# Substitutions in a minibinder against a lytic transglycosylase

The starting design was a 66-residue minibinder that laid two helices and their connecting loop against a Pseudomonadota lytic transglycosylase catalytic protein.

Target sequence: MRRRLGSIAIIAAGAWLACANARADCFDEAAKYQKVNPLILRAIAWQESRNRPDALNRNLNGSTDYGLMQINSVHLPALSRYGIGRDTLMEPCKSVYIAAWHLRQKMDRYGNTWQAVGAYHSETPALRDTYAKQIAAILAQWKLLPQPR

Starting binder sequence: MDKDDDDKNGNDDIILEFFQSNAEYGFEELIEELIKSYSKNKKLRKKMLKFLKENYPKYYKKFSKI

A model of the two together, with the target as the first chain:
Amino acid sequence: MRRRLGSIAIIAAGAWLACANARADCFDEAAKYQKVNPLILRAIAWQESRNRPDALNRNLNGSTDYGLMQINSVHLPALSRYGIGRDTLMEPCKSVYIAAWHLRQKMDRYGNTWQAVGAYHSETPALRDTYAKQIAAILAQWKLLPQPR
Amino acid sequence: MDKDDDDKNGNDDIILEFFQSNAEYGFEELIEELIKSYSKNKKLRKKMLKFLKENYPKYYKKFSKI
Repeated sequence: MRRRLGSIAIIAAGAWLACANARADCFDEAAKYQKVNPLILRAIAWQESRNRPDALNRNLNGSTDYGLMQINSVHLPALSRYGIGRDTLMEPCKSVYIAAWHLRQKMDRYGNTWQAVGAYHSETPALRDTYAKQIAAILAQWKLLPQPR
Repeated sequence: MDKDDDDKNGNDDIILEFFQSNAEYGFEELIEELIKSYSKNKKLRKKMLKFLKENYPKYYKKFSKI
């Protein structure tokens, strides 16, 4: 049965300006497609890479986090079935779309809750809850929530 | 309570959009949190509750008194 991987526009030459515009559209489009809040996706991008699509982070366990949404290399075997490799994870719009799909899977499992937002990062309760607080703190920095005291 | 709640530089619009999206996707924890957090911003709270009353009456019933 086919997974819901929406179409992602690929923009060639002039990519820097088109990427900036496409990235803004990609958050809204991916959020709409996956029925998640687009500002939560933008907060995840800020938490993960500070909005840098070229981000690369090597973990102590030998895995690597790729791109704007810091998608971990542990996911590459499953993603390869859809033709998604390491280079795809470094593409900003595709990174956002994959992250939205991942968040939707968590929300399907845990409900549309802070637990699901934290589960984007980790299923371990302490790490999960810390991550949810980090996302909430970013929303507070953007004045979407009041600052915690 | 009647402090300078209406000054905002347009931030209320983005907060309202965030609120509307969370209502649309049923993120009840955030719907409640936003109403509580902005209870002193009477203009924004009024817009939030109007949106719920018109579009999500179940949430309006649940959250209009907080």

On the binder's first helix, F18 lay among target leucines, while S21 and N22 hydrogen-bonded to target N37. Binder loop residue F27 occupied a largely hydrophobic patch, and the second helix ran past target W114, L145 and P146. All structures and outcomes were computed predictions, and none was confirmed experimentally.

## 1. I15Y

Binder I15, on the first helix, rested against target L144. Introducing I15Y was predicted to lower binding relative to the starting design, which remained the current lead. The variant could not be placed reliably, perhaps because tyrosine was too bulky beside the leucine.

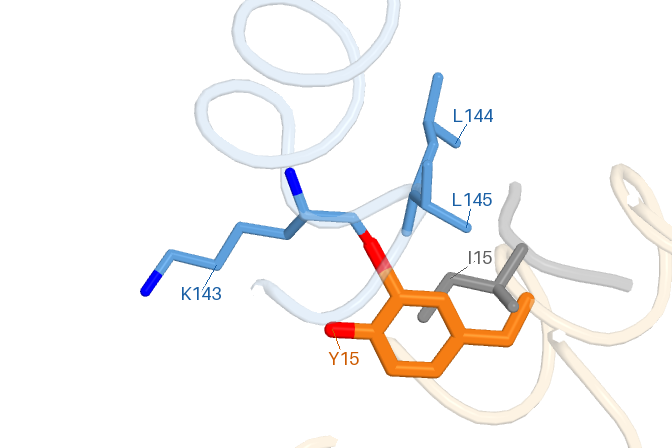
I15Y near target K143, L144 and L145, with the old side chain gray, the new one orange and target residues blue. Each close-up shows one of several predicted models, with close polar atoms joined by dashes; the description keeps to bonds found in a majority of the models.

## 2. F18R

Binder F18 contacted target N37, L39, L139 and L144. Against the target, the F18R variant performed worse than the current lead in the prediction. No dependable binding mode emerged, plausibly because a charge among leucines is costly to bury.

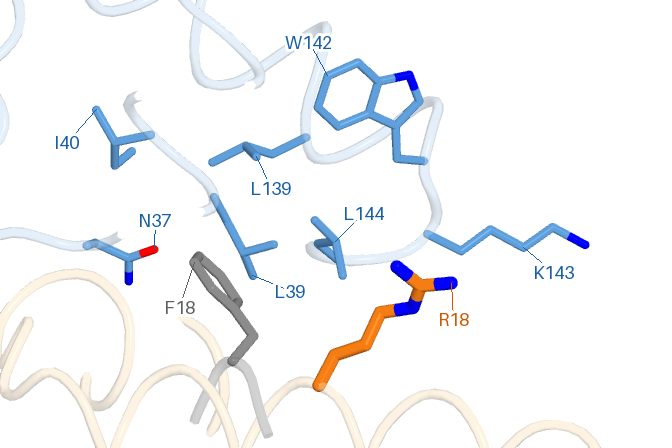
F18R among target N37, L39, L139 and L144.

## 3. I15V+Y25R

Binder I15 touched target L144, while binder Y25, ending the first helix, met target K35 and V36 and made a backbone hydrogen bond to N112. According to the prediction, I15V+Y25R bound worse than the current lead. Its placement was uncertain. Valine's shorter reach or an arginine near target K35 could have been responsible.

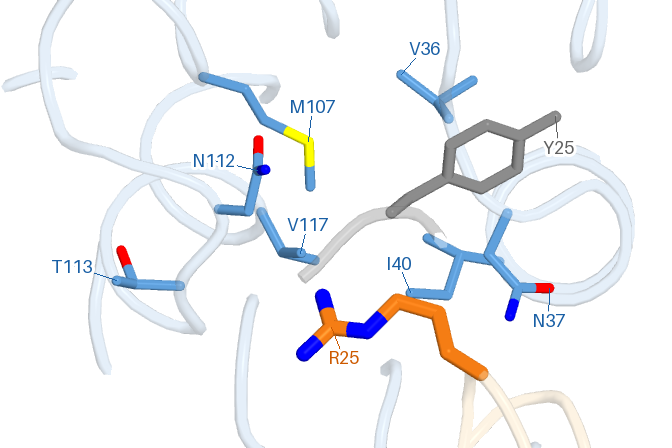
Y25R laid onto the earlier pose, near target V36, N37 and N112.

## 4. N11H

Binder N11, on the first helix, only grazed target K143. For N11H, the predicted outcome was a gain of affinity, and this design became the current lead. H11 lay against target K143 and hydrogen-bonded to the backbone of W142 and K143. The imidazole probably helped by offering both a flat surface and polar atoms to exposed backbone.

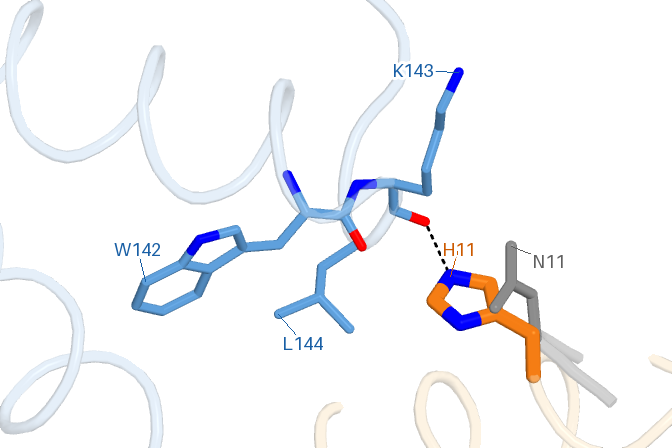
N11H beside target W142, K143 and L144.

## 5. I14Q+I15Y

Binder I14 and I15 both met target L144, the former only marginally. For the binder carrying I14Q+I15Y, modelled association was strongly disfavored relative to the current lead. No reliable complex formed in the model. I15Y had already been unfavorable alone, and the share due to I14Q was unresolved.

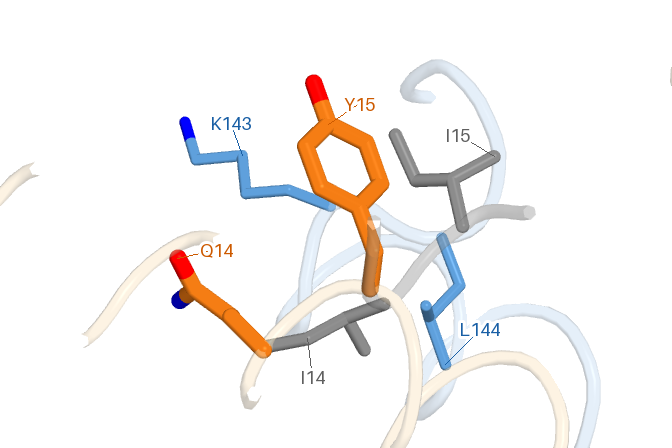
I14Q+I15Y laid onto the earlier pose, near target K143 and L144.

## 6. E33L

Binder E33, on the second helix, leaned on target L145. Predicted binding with E33L worsened. Leucine kept that contact, but binder F27 lost touch with target M107. A small shift of the loop may have outweighed any benefit of pairing two leucines.

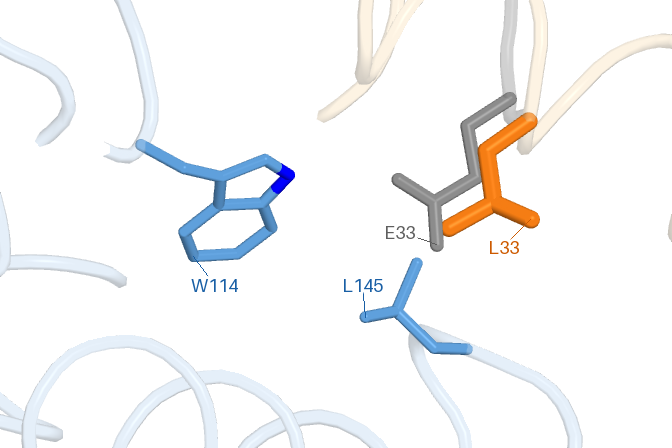
E33L beside target W114 and L145.

## 7. F27Q+E29G

Binder F27 contacted target I40, M107, N112, T113, W114 and V117. Binder E29, on the second helix, met target T113 and W114 and hydrogen-bonded to the latter's backbone. Introducing F27Q+E29G was predicted to lower binding sharply, and no clear pose remained. Glutamine probably suited the hydrophobic patch poorly, and glycine removed a bonding side chain, but their effects were not separated.

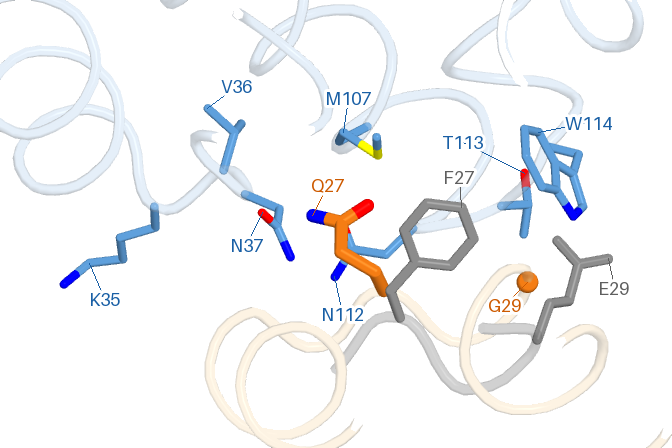
F27Q+E29G near target M107, N112, T113 and W114.

## 8. F18S+F27L

Binder F18 lay among the target leucines and made a backbone hydrogen bond to N37, while binder F27 filled the patch around target W114. The F18S+F27L variant was predicted to perform far worse than the current lead. It had no dependable placement. Losing both rings likely left hydrophobic surface uncovered, although neither substitution was tested alone.

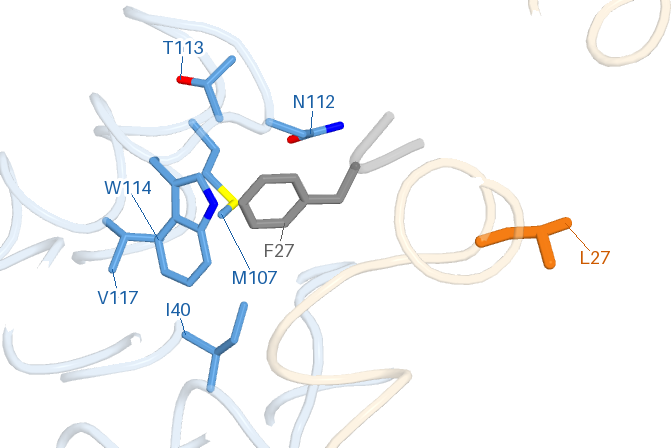
F27L laid onto the earlier pose, among target I40, M107, W114 and V117.

## 9. G26N

Binder G26, in the loop, brushed target N112. According to the prediction, G26N bound far worse than the current lead. Its pose was unresolved. Glycine permits tight turns and close approach, either of which may have helped seat neighboring F27.

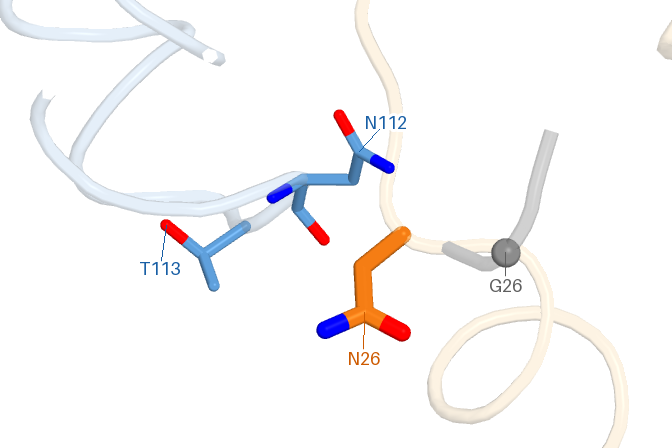
G26N laid onto the earlier pose, beside target N112 and T113.

## 10. E29M+S37E

On the second helix, binder E29 engaged target T113 and W114, and binder S37 touched target P146. For E29M+S37E, the predicted outcome was a large loss of affinity. The model gave no trustworthy arrangement. Methionine could not be expected to replace glutamate's hydrogen bond to the W114 backbone, and a larger, charged residue may have fitted poorly against proline.

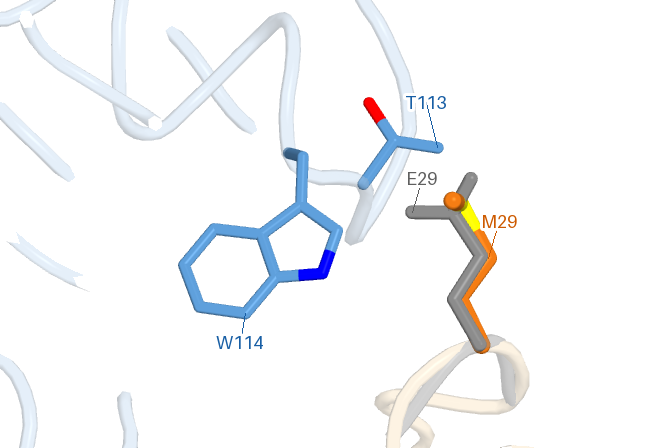
E29M beside target T113 and W114.

## 11. I14R

Binder I14 made only glancing contact with target L144. For the binder carrying I14R, predicted association was favored over the current lead, and the substitution was carried forward with N11H. R14 hydrogen-bonded to the backbone of target W142. Its length apparently brought a hydrogen-bond donor within reach, at little cost in hydrophobic contact.

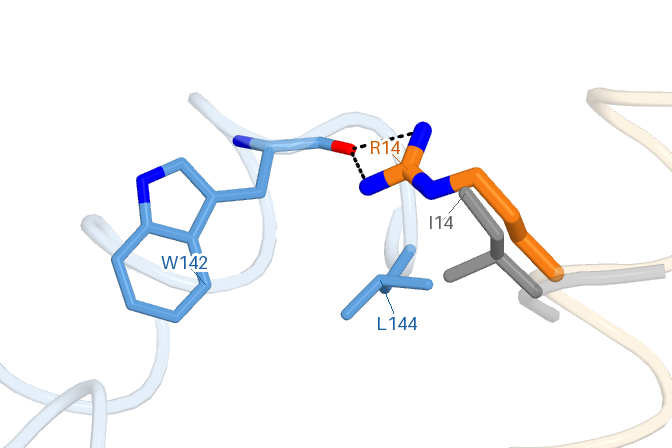
I14R near target W142 and L144.

## 12. H11Q+Y25W

Binder H11 rested on target K143, and binder Y25 met target K35, V36 and N37, with a backbone hydrogen bond to N112. Predicted binding with H11Q+Y25W worsened greatly. Q11 kept its contact, and W25 kept all but the one with N37. Indole may have fitted awkwardly, but the contacts did not explain so large a loss.

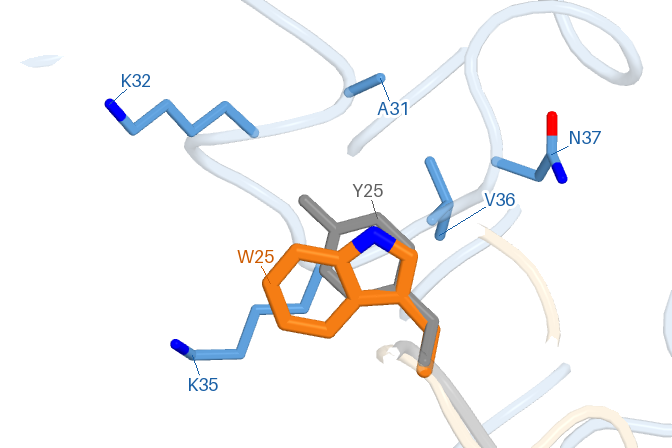
Y25W near target K35, V36 and N37.

## 13. H11Q+N22S

Binder H11 touched target K143, and binder N22 hydrogen-bonded to target N37. Introducing H11Q+N22S was predicted to raise binding, and this design, retaining R14, became the current lead. Q11 and S22 preserved those interactions. Binder F18 gained contact with target L145, while binder S21 lost its bond to N37. The smaller serine may have let the helix resettle, but neither substitution could be credited alone.

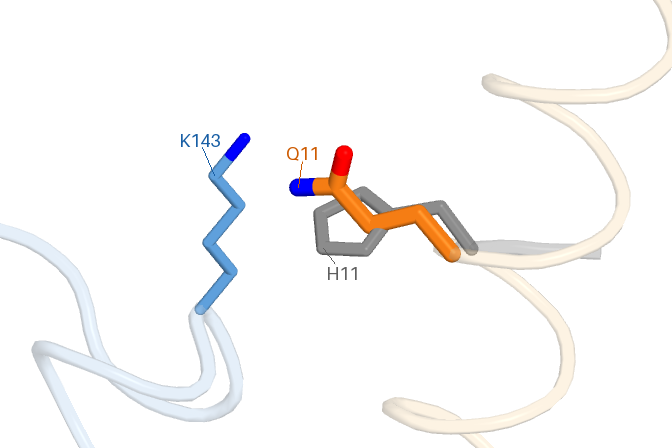
H11Q beside target K143.

## 14. Y25D

Binder Y25 lay across target K35 and V36, with a backbone hydrogen bond to N112. Against the target, Y25D performed far worse than the current lead in the prediction. It could not be positioned with confidence. A short carboxylate probably could not replace the ring's fit, even with a lysine nearby.

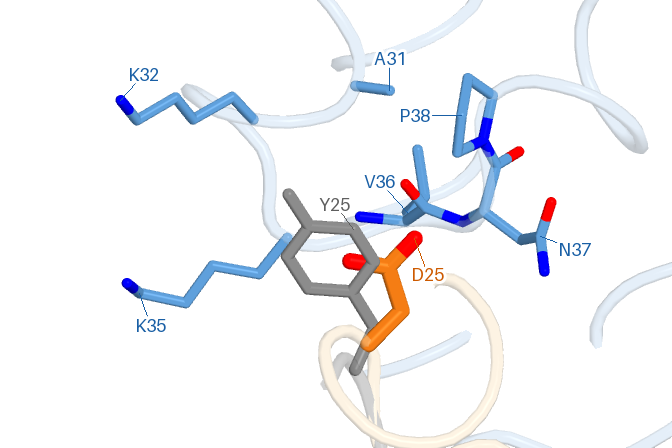
Y25D laid onto the earlier pose, near target K32, K35 and V36.

## 15. G26N

In the current lead, binder G26 still only skimmed target N112. According to the prediction, G26N bound far worse than this lead. Placement was again unreliable, suggesting that the loop's constraint persisted despite the changes to the first helix.

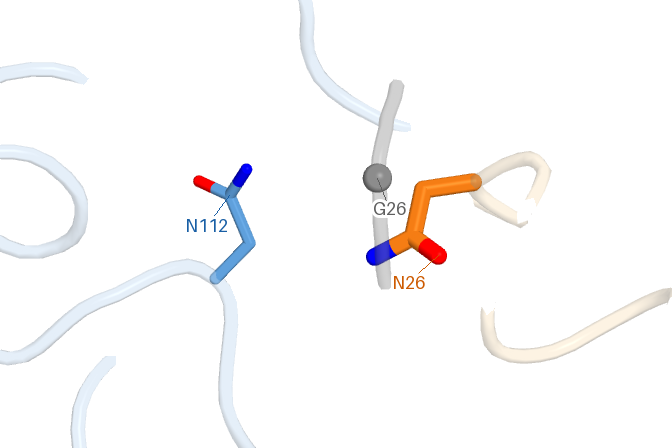
G26N laid onto the earlier pose, beside target N112.

## 16. K3L

Binder K3, near the amino terminus, had no persistent target contact. For K3L, the predicted outcome was essentially no change in affinity, and it was not retained. Leucine likewise found no partner, probably lying too far from the interface to matter.

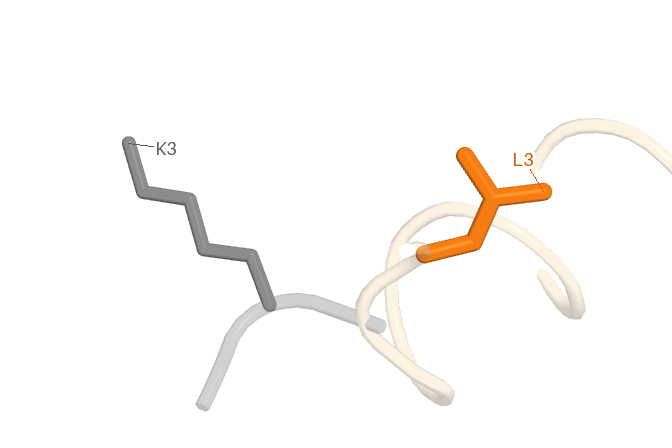
K3L with the old binder laid onto the new pose and no target residue close enough to draw.

## 17. D5E+G26N

Binder D5, early in the first helix, had no lasting contact, and binder G26 lightly touched target N112. For the binder carrying D5E+G26N, computed association was strongly disfavored relative to the current lead. No settled pose emerged. G26N alone had behaved similarly and was probably sufficient to cause the loss.

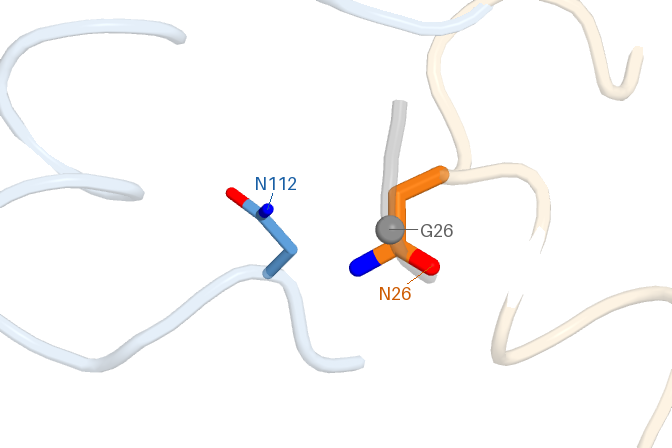
G26N overlaid on the earlier pose, with target N112.

## 18. N9D+E33L

Binder N9, on the first helix, made no consistent contact, while binder E33 touched target L145. Predicted binding with N9D+E33L held about level, and the current lead was kept. D9 remained unengaged and L33 still met L145. The contacts did not explain the difference from design 6, which could have reflected N9D or the intervening substitutions.

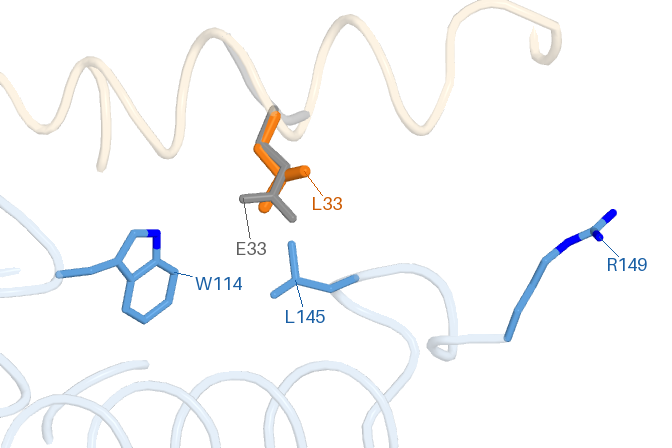
E33L near target W114, L145 and R149.

## 19. D5E

Binder D5 had no stable partner on the target. Introducing D5E was predicted to leave binding intact, and it was not carried forward. E5 also stayed unengaged, as expected for a conservative change away from the interface.

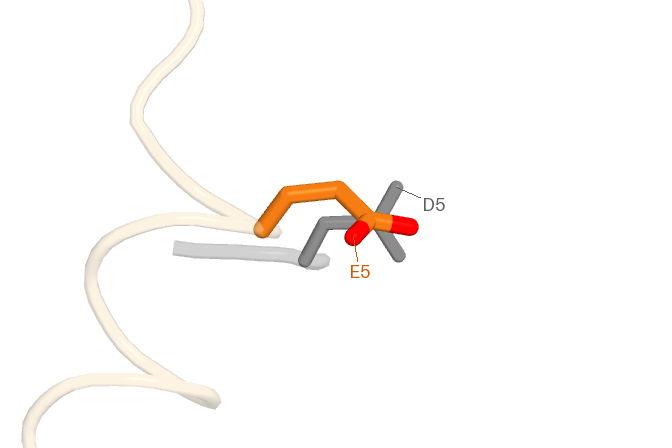
D5E, with no target residue close enough to draw.

## The final design and the target's preferences

The best design overall was design 13, carrying N11Q+I14R+N22S relative to the start. It was predicted to bind far better than the starting design, with a confidently modelled interface.

Final binder sequence: MDKDDDDKNGQDDRILEFFQSSAEYGFEELIEELIKSYSKNKKLRKKMLKFLKENYPKYYKKFSKI

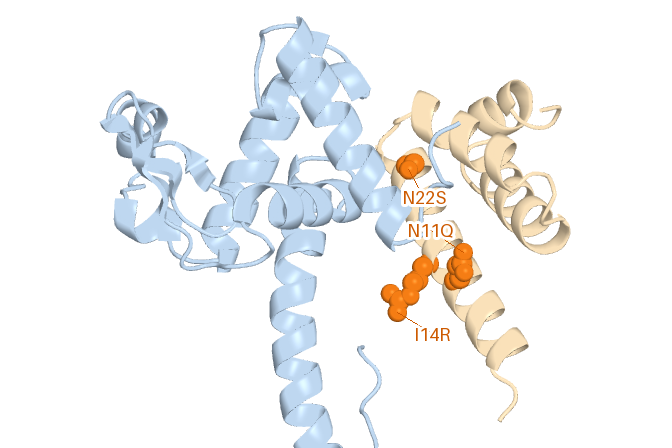
The final complex, with the target pale blue, the binder pale orange and side chains that differ from the start as orange spheres.

The predictions favored a hydrophobic center: binder F18 among the target leucines, F27 in the patch around target M107 and W114, and I15 against target L144. At binder position 25, designs with tyrosine outperformed those with aspartate, arginine or tryptophan, although only aspartate was tested alone. Position 26 favored glycine over asparagine. The second helix retained E29 bonded to the target W114 backbone, L30, E33 and L34 against target L145, and S37 and Y38 at target P146, with Y38 also bonding to the backbone of target K143 and L144.

Predicted gains came from polar side chains on the binder's first helix: histidine at 11 beside target K143, later glutamine there together with serine at 22 bonding to target N37, and arginine at 14 reaching the target W142 backbone. Substitutions at binder positions 3 and 5 offered nothing, nor did leucine at 33. The predictions argued against enlarging binder I15, placing charge at 18 or 25, replacing G26, and paired changes that removed the phenylalanines or E29.